# A four-stranded binding face on a cupin domain

A glutamate on a target loop, surrounded by aromatic, aliphatic and basic binder side chains, is the landmark of this site. The target is an (S)-ureidoglycine aminohydrolase cupin domain-containing protein from Pseudomonadota, and its partner is an 89-residue minibinder. All structures and binding effects described here are computed, not measured.

Target sequence: MKVQKISRSVDTDLPEDRGTAGLPGTGRARVSGRQVVIPGSEAFDTGVFECTRGTYRRGVKEAEVMHFLAGAGTFAPDGEEAIEFGAGDALFFAANTEGLWDVRETMRKVYVIF

Starting binder: DLEREFGVQVFRRSYIDDGIETDVYKIRIPNSDPEKKKTAERLIERFRNYFLRNYGPKDSLLLHLREDMARNLELAVVMKRVLTPEELQ

Structure prediction before any mutation:
Amino acid sequence: MKVQKISRSVDTDLPEDRGTAGLPGTGRARVSGRQVVIPGSEAFDTGVFECTRGTYRRGVKEAEVMHFLAGAGTFAPDGEEAIEFGAGDALFFAANTEGLWDVRETMRKVYVIF
Amino acid sequence: DLEREFGVQVFRRSYIDDGIETDVYKIRIPNSDPEKKKTAERLIERFRNYFLRNYGPKDSLLLHLREDMARNLELAVVMKRVLTPEELQ
């Protein structure tokens, strides 16, 4: 099947429990997802992701595109000013981006990791 | 059974597109595994050996390892086999 659909990605069930990502003492952000394998691009990670309220540091090796479906918070790249995010926003990450996430309201995104 | 042998979660898809059979494994090695990097190395070796035994010179293997937000290791294994017309029937 060359075209795949997740209906109502903003509120569909996300069965893949991916554990927690919060810093000690900041509440434990729980992360869950639903991965989509795209024929011809199988090594990329694409899908829908959800992260509950929490603060965490993210070090990522690959570039990533995020389109937020829900939630609110900030991402502060190391050495840069914090960026607010909410539903409807998109963030585009260069490879090897590190920073501090402060998720204030459970966020959900469609994402592509190259 | 890779999940029991290695203590990992496995998502697998297999499909045929344009005469090519693709077998995809997405394997999550949990951060709670104190030896997660060794587990990844063992899985990679397992798939390389499997590919060498079961695939030919026209076929391909892709192995890609990354760390997710919860610091699990995720291994993608993509094996592609070029099918003959007889195999497509």

That glutamate, target E42, meets binder Y15, T22, V24, K26, V78 and K80. Each variant is built on and compared with the reference, the best design so far, and its replacements carry forward only if it becomes the reference.

## The strand 3–4 hairpin and its neighbors

H64K+M69E replaces a strand 3 histidine resting on target A43 and a loop methionine lying against target F49, Y56 and R58. The variant ranks far higher and becomes the reference. K64 hydrogen-bonds to the backbone of target F114. E69 packs against target F49, Y56 and V60 and bonds to the backbone of target G59, despite the like charge of target E64 nearby. The backbone bonds probably help, though neither replacement can be credited alone.

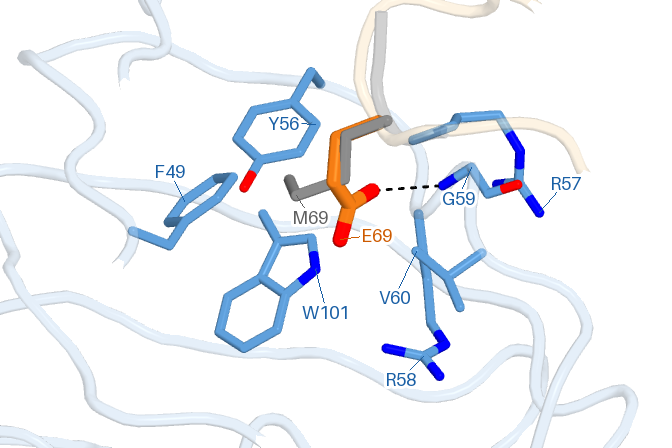
M69E beside target F49, Y56, R58, G59 and V60, with the old side chain gray, the new one orange and target residues blue. Only one of the repeated predictions is pictured each time, with dashes for its possible hydrogen bonds; some don't hold up in repeat predictions, and the text doesn't count them.

Q9R+R71G alters a glutamine that grazes target D17 and an arginine that skims target R57, R58 and G59. The ranking is essentially unchanged. R9 brushes target E16 and G71 makes no lasting contact, suggesting that the R71 side chain contributes little.

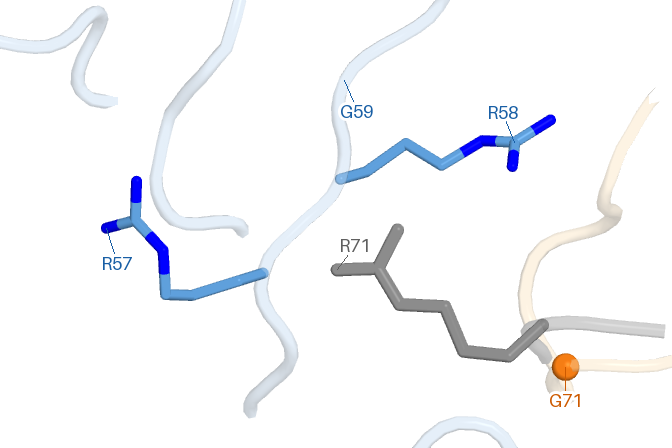
R71G beside target R57, R58 and G59.

In R28K+R71P, the same arginine changes along with R28, which lies against target R18 and forms a salt bridge with target E16. The modelled interaction gets weaker. K28 loses both contacts yet stays near the positive charge of target R18, P71 has no steady partner, and binder T22 leaves target E42. Uncompensated repulsion or proline's constraint on the strand could be responsible.

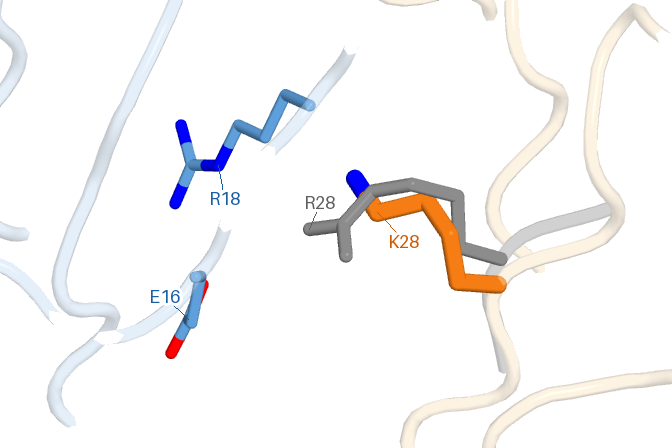
R28K beside target E16 and R18.

F11V+R13V replaces a strand 1 phenylalanine with no consistent contact and an arginine hydrogen-bonded to target Q4. The variant performs like the reference in silico. V11 stays unengaged, V13 meets target V37 and binder K64 meets target E62, perhaps offsetting the lost hydrogen bonds to target Q4 and, from binder E74, to target Q35.

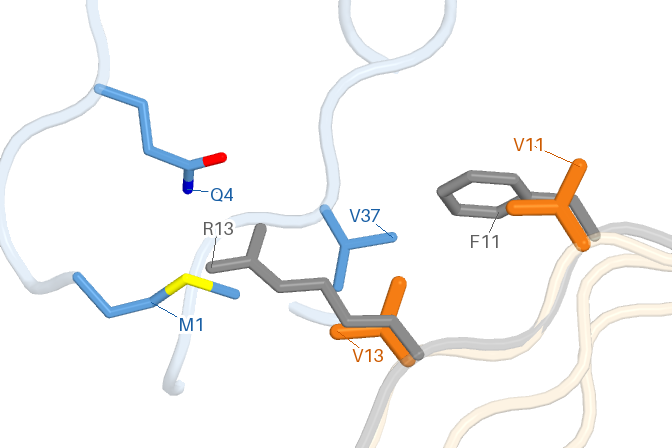
F11V+R13V beside target M1, Q4 and V37.

D68T+R71E changes residues flanking the hairpin loop, where D68 grazes target G59 and R71 skims target R57 through G59. It ranks lower. T68 only brushes target R58 and E71 has no persistent contact, differences too faint to explain the result.

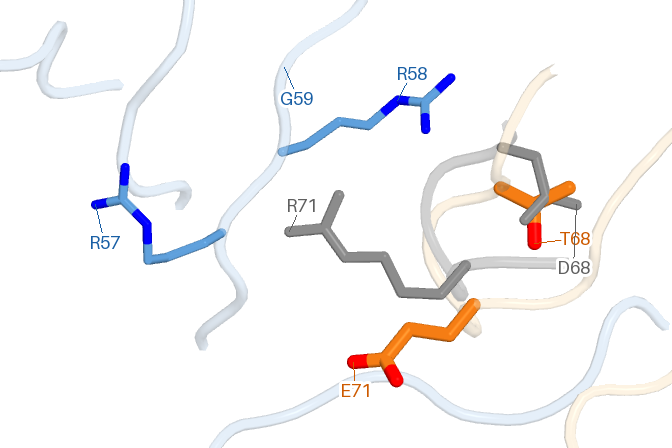
D68T+R71E beside target R57, R58 and G59.

L62F+R71W puts aromatic rings in place of a leucine on target A43 and the lightly engaged R71. The pair is predicted to destabilize the complex. F62 still rests on target A43, while W71 just reaches target R57. The extra bulk finds no new partner, but the contacts reveal no clear penalty.

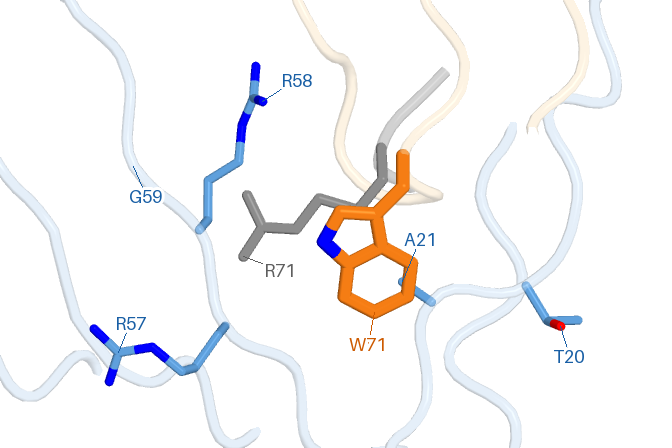
R71W beside target T20, A21, R57, R58 and G59.

Q9A+R71G trims the side chains that graze target D17 and target R57 through G59. The modelled interaction holds steady. Neither new residue keeps a contact, and binder R66 gains packing against target I113. Both original side chains appear dispensable in this reference.

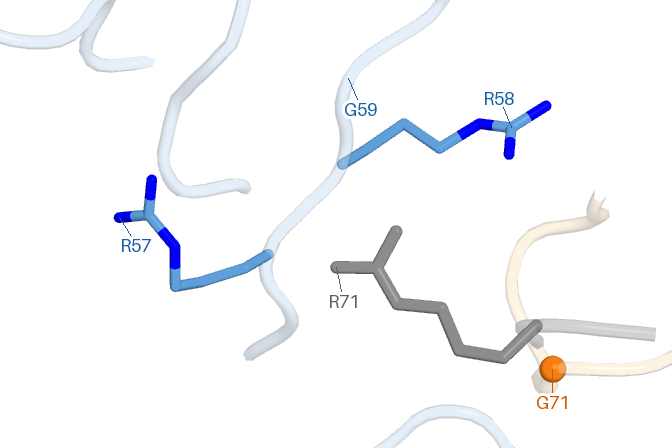
R71G near target R57, R58 and G59.

## The sheet facing target P39 to D45

D17I+A76T replaces a binder aspartate salt-bridged to target K2 and a strand 4 alanine without a steady partner. This variant outperforms the reference in silico and takes its place. I17 packs against target P39, and T76 lightly touches target E42 and A43. Binder Q9 gains a bond to the backbone of target D17 and binder R66 settles against target D45 and E62, while binder T22 leaves target E42. Isoleucine plausibly suits the nonpolar proline ring, although its effect is not isolated.

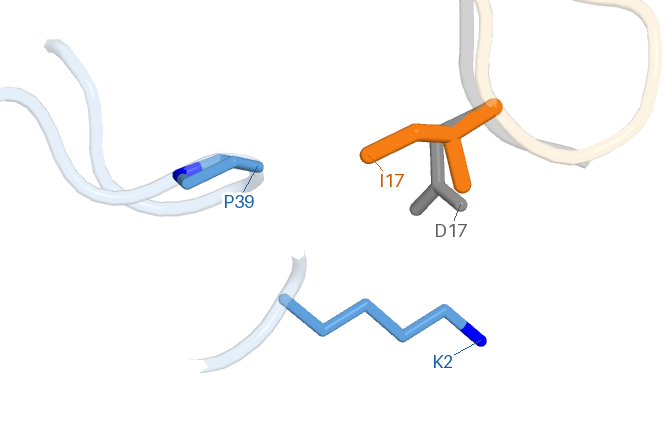
D17I beside target K2 and P39.

E74V removes a strand 4 carboxylate that hydrogen-bonds to target Q35 and sits near target D45. The replacement is predicted to stabilize the complex, and the variant becomes the reference. V74 hardly touches target D45. Binder F11 shifts from target E16 onto target Q35 and V37, and binder T22 returns to target E42. Binder R13 loses its packing on target V37, and binder K26 its bond to target Q35. Relief of charge repulsion, aided by valine's preference for strands, probably outweighs the lost bonds.

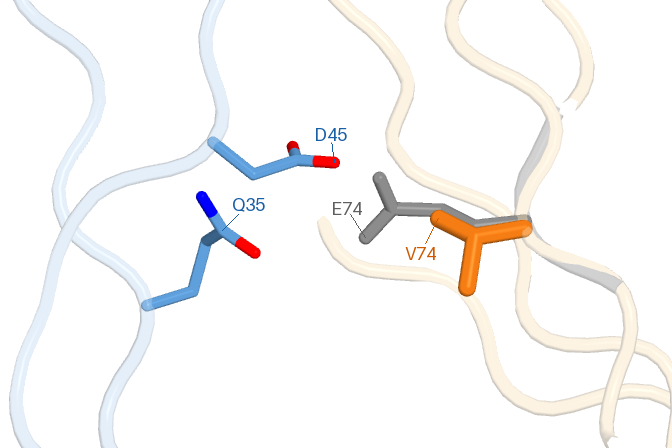
E74V beside target Q35 and D45.

T76Y enlarges a threonine in light contact with target E42, A43 and D45. The modelled interaction gets much weaker. Y76 packs against and hydrogen-bonds to target D45, but binder F11 leaves target Q35 and V37, and binder Q9 loses its backbone partner. Binder K26 now engages target E16 and Q35, close to the like charge of target R18. The ring seems too large for this position, gaining a local bond while displacing strand 1 from the target.

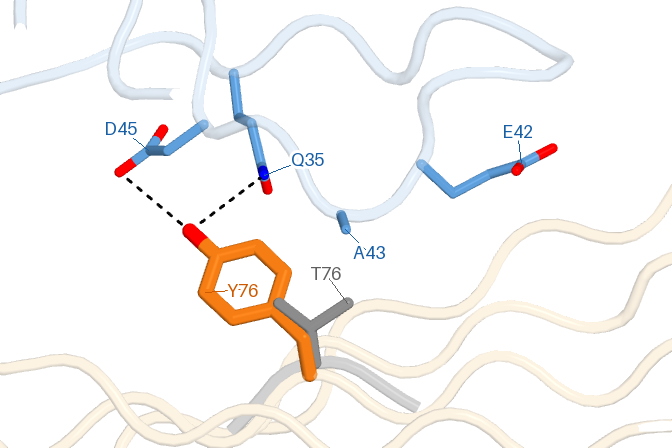
T76Y beside target Q35, E42, A43 and D45.

Y15R+R66E changes a tyrosine that covers target P39 and bonds to target E42, and an arginine that pairs with target D45 while lying against target E62 and I113. It ranks far lower. The binder cannot be placed reliably, so its new contacts are unknown. Losing the ring and bringing a carboxylate to an acidic patch are both plausible causes.

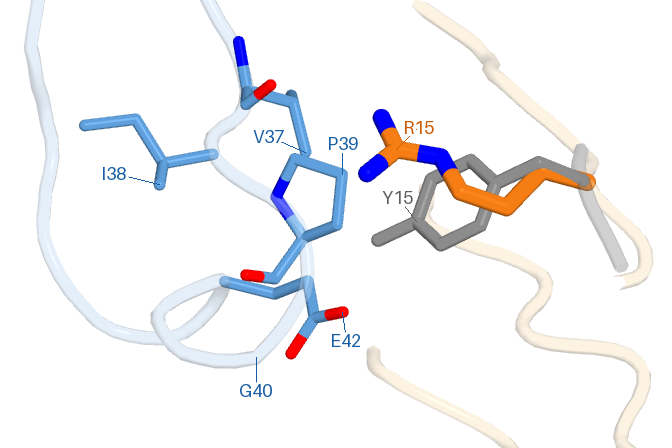
Y15R, overlaid on the reference pose, beside target V37, P39 and E42.

## From the hairpin tip to the interface rim

K64M+E69D alters a lysine bonded to the backbones of target A43 and F114, and a glutamate that lies against target F49, Y56, R58 and V60 while bonding to target G59. The variant underperforms by a wide margin in silico. M64 retains only packing on target A43, D69 makes glancing contacts, and binder A70 leaves target A21. Methionine cannot donate lysine's hydrogen bonds, and aspartate is probably too short to reproduce glutamate's fit.

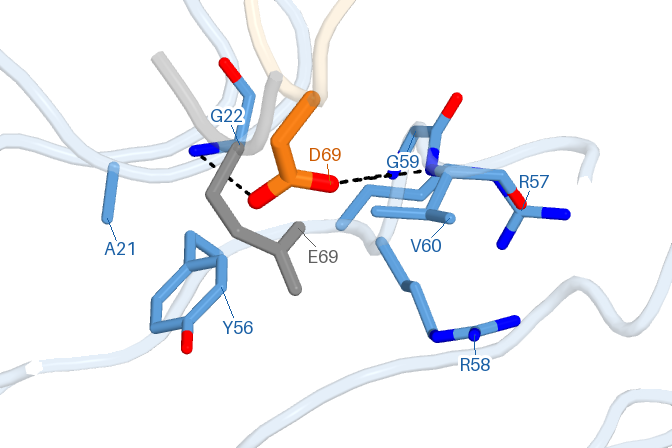
E69D beside target A21, Y56, R58, G59 and V60.

Q9I+F11D replaces the glutamine bonded to the backbone of target D17 and the ring lying on target Q35 and V37. The modelled interaction weakens. Neither new residue holds a contact, and binder K26 loses its salt bridge with target D45. A new bridge from binder K64 to target E62 apparently cannot compensate.

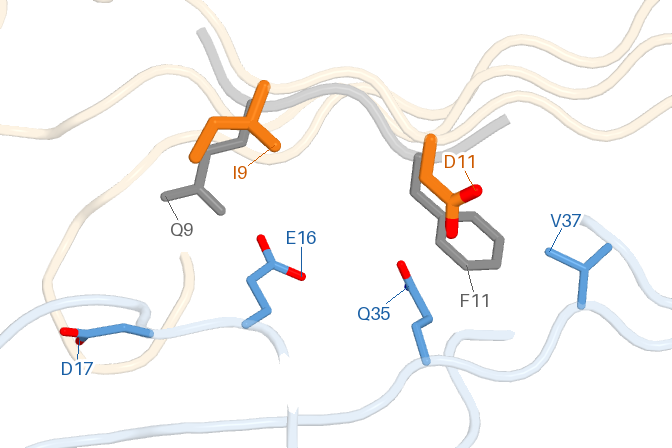
Q9I+F11D beside target E16, D17, Q35 and V37.

R28M+L65K exchanges the arginine lying against target R18 and a leucine with no stable contact. It ranks about level with the reference. M28 preserves the packing without the like charge, and K65 grazes target E62. Contact with target R18 may therefore matter more than charge at binder position 28.

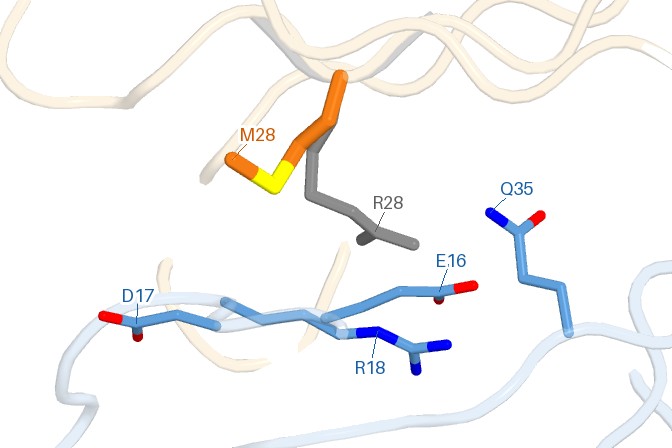
R28M beside target E16, D17, R18 and Q35.

E67S shortens a glutamate salt-bridged to target K61. Predicted stability hardly changes. S67 brushes target G59 and V60, and binder R71 no longer sits close to target K61. The bridge may be worth little, or reduced repulsion may balance its loss.

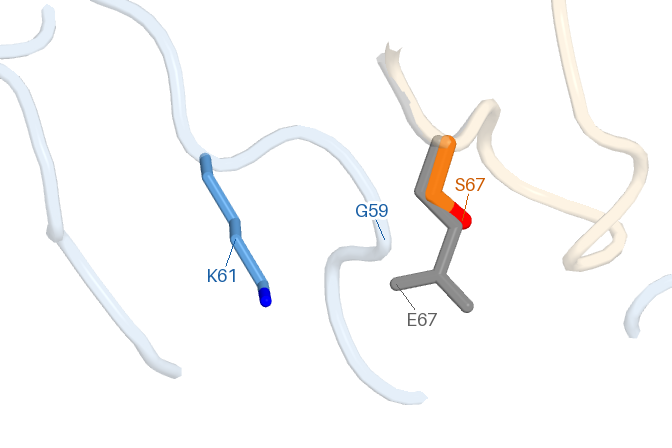
E67S beside target G59 and K61.

E69W+R71E replaces the loop glutamate bonded to target G59 and the arginine near target K61. The variant underperforms in silico. W69 spreads across target R18 through A21, V31, F49 and Y56 and bonds to target G59 through its own backbone, while E71 scarcely reaches the target. Binder A70 loses target A21, and binder N72 its bond to the backbone of target R18. The indole may crowd out its neighbors, though R71E could share the blame.

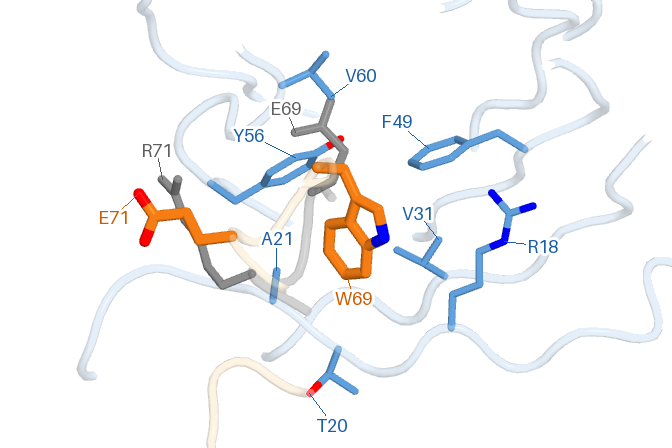
E69W+R71E beside target R18, A21, V31, F49 and Y56.

K26H+E67F changes the glutamate paired with target K61 and a lysine that touches target Q35, bridges to target D45 and bonds to the backbones of target E42 and F44. It is predicted to destabilize the complex. H26 engages only target Q35, F67 rests on target K61, and binder K64, E69 and A70 each lose some packing. Since E67S is tolerated, histidine's shorter reach and weaker basicity are the likelier cause, although F67 may contribute.

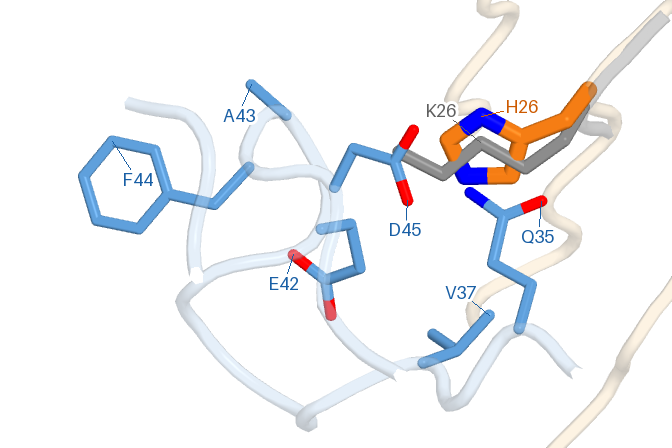
K26H beside target Q35, E42, F44 and D45.

## The interface as a whole

The best design carries D17I+H64K+M69E+E74V+A76T. It ranks far higher than the start, and its interface is predicted with confidence.

Final binder: DLEREFGVQVFRRSYIIDGIETDVYKIRIPNSDPEKKKTAERLIERFRNYFLRNYGPKDSLLLKLREDEARNLVLTVVMKRVLTPEELQ

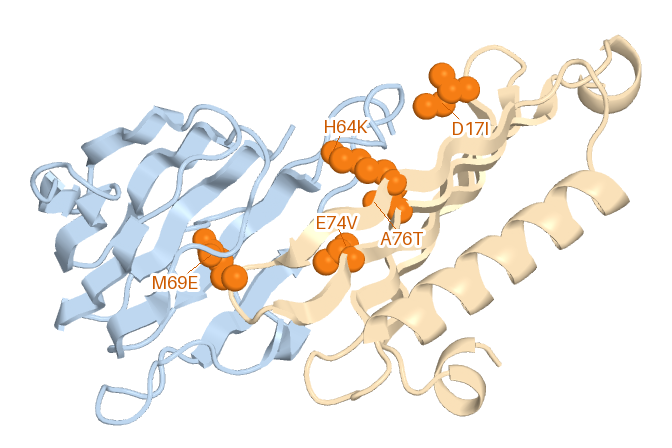
The final complex, with the target pale blue, the binder pale orange and side chains that differ from the start as orange spheres.

The predictions favor long polar side chains that reach the target's backbone: lysine at binder positions 26 and 64, and glutamate at 69. They also favor nonpolar packing by binder F11, Y15 and I17 along target V37 and P39. Near target D45, the preferred arrangement is a basic binder R66, an uncharged V74 and a compact T76. Binder position 28 appears to need a side chain that lies against target R18, whereas 67 tolerates serine and 71 glycine.

The predictions disfavor tyrosine at binder position 76 and glutamate at 74. With less certainty, because the evidence comes from paired replacements, they also argue against an acid at 11 or 66, loss of the ring at 15, a shorter or bulkier residue at 69, and proline, glutamate or tryptophan at 71.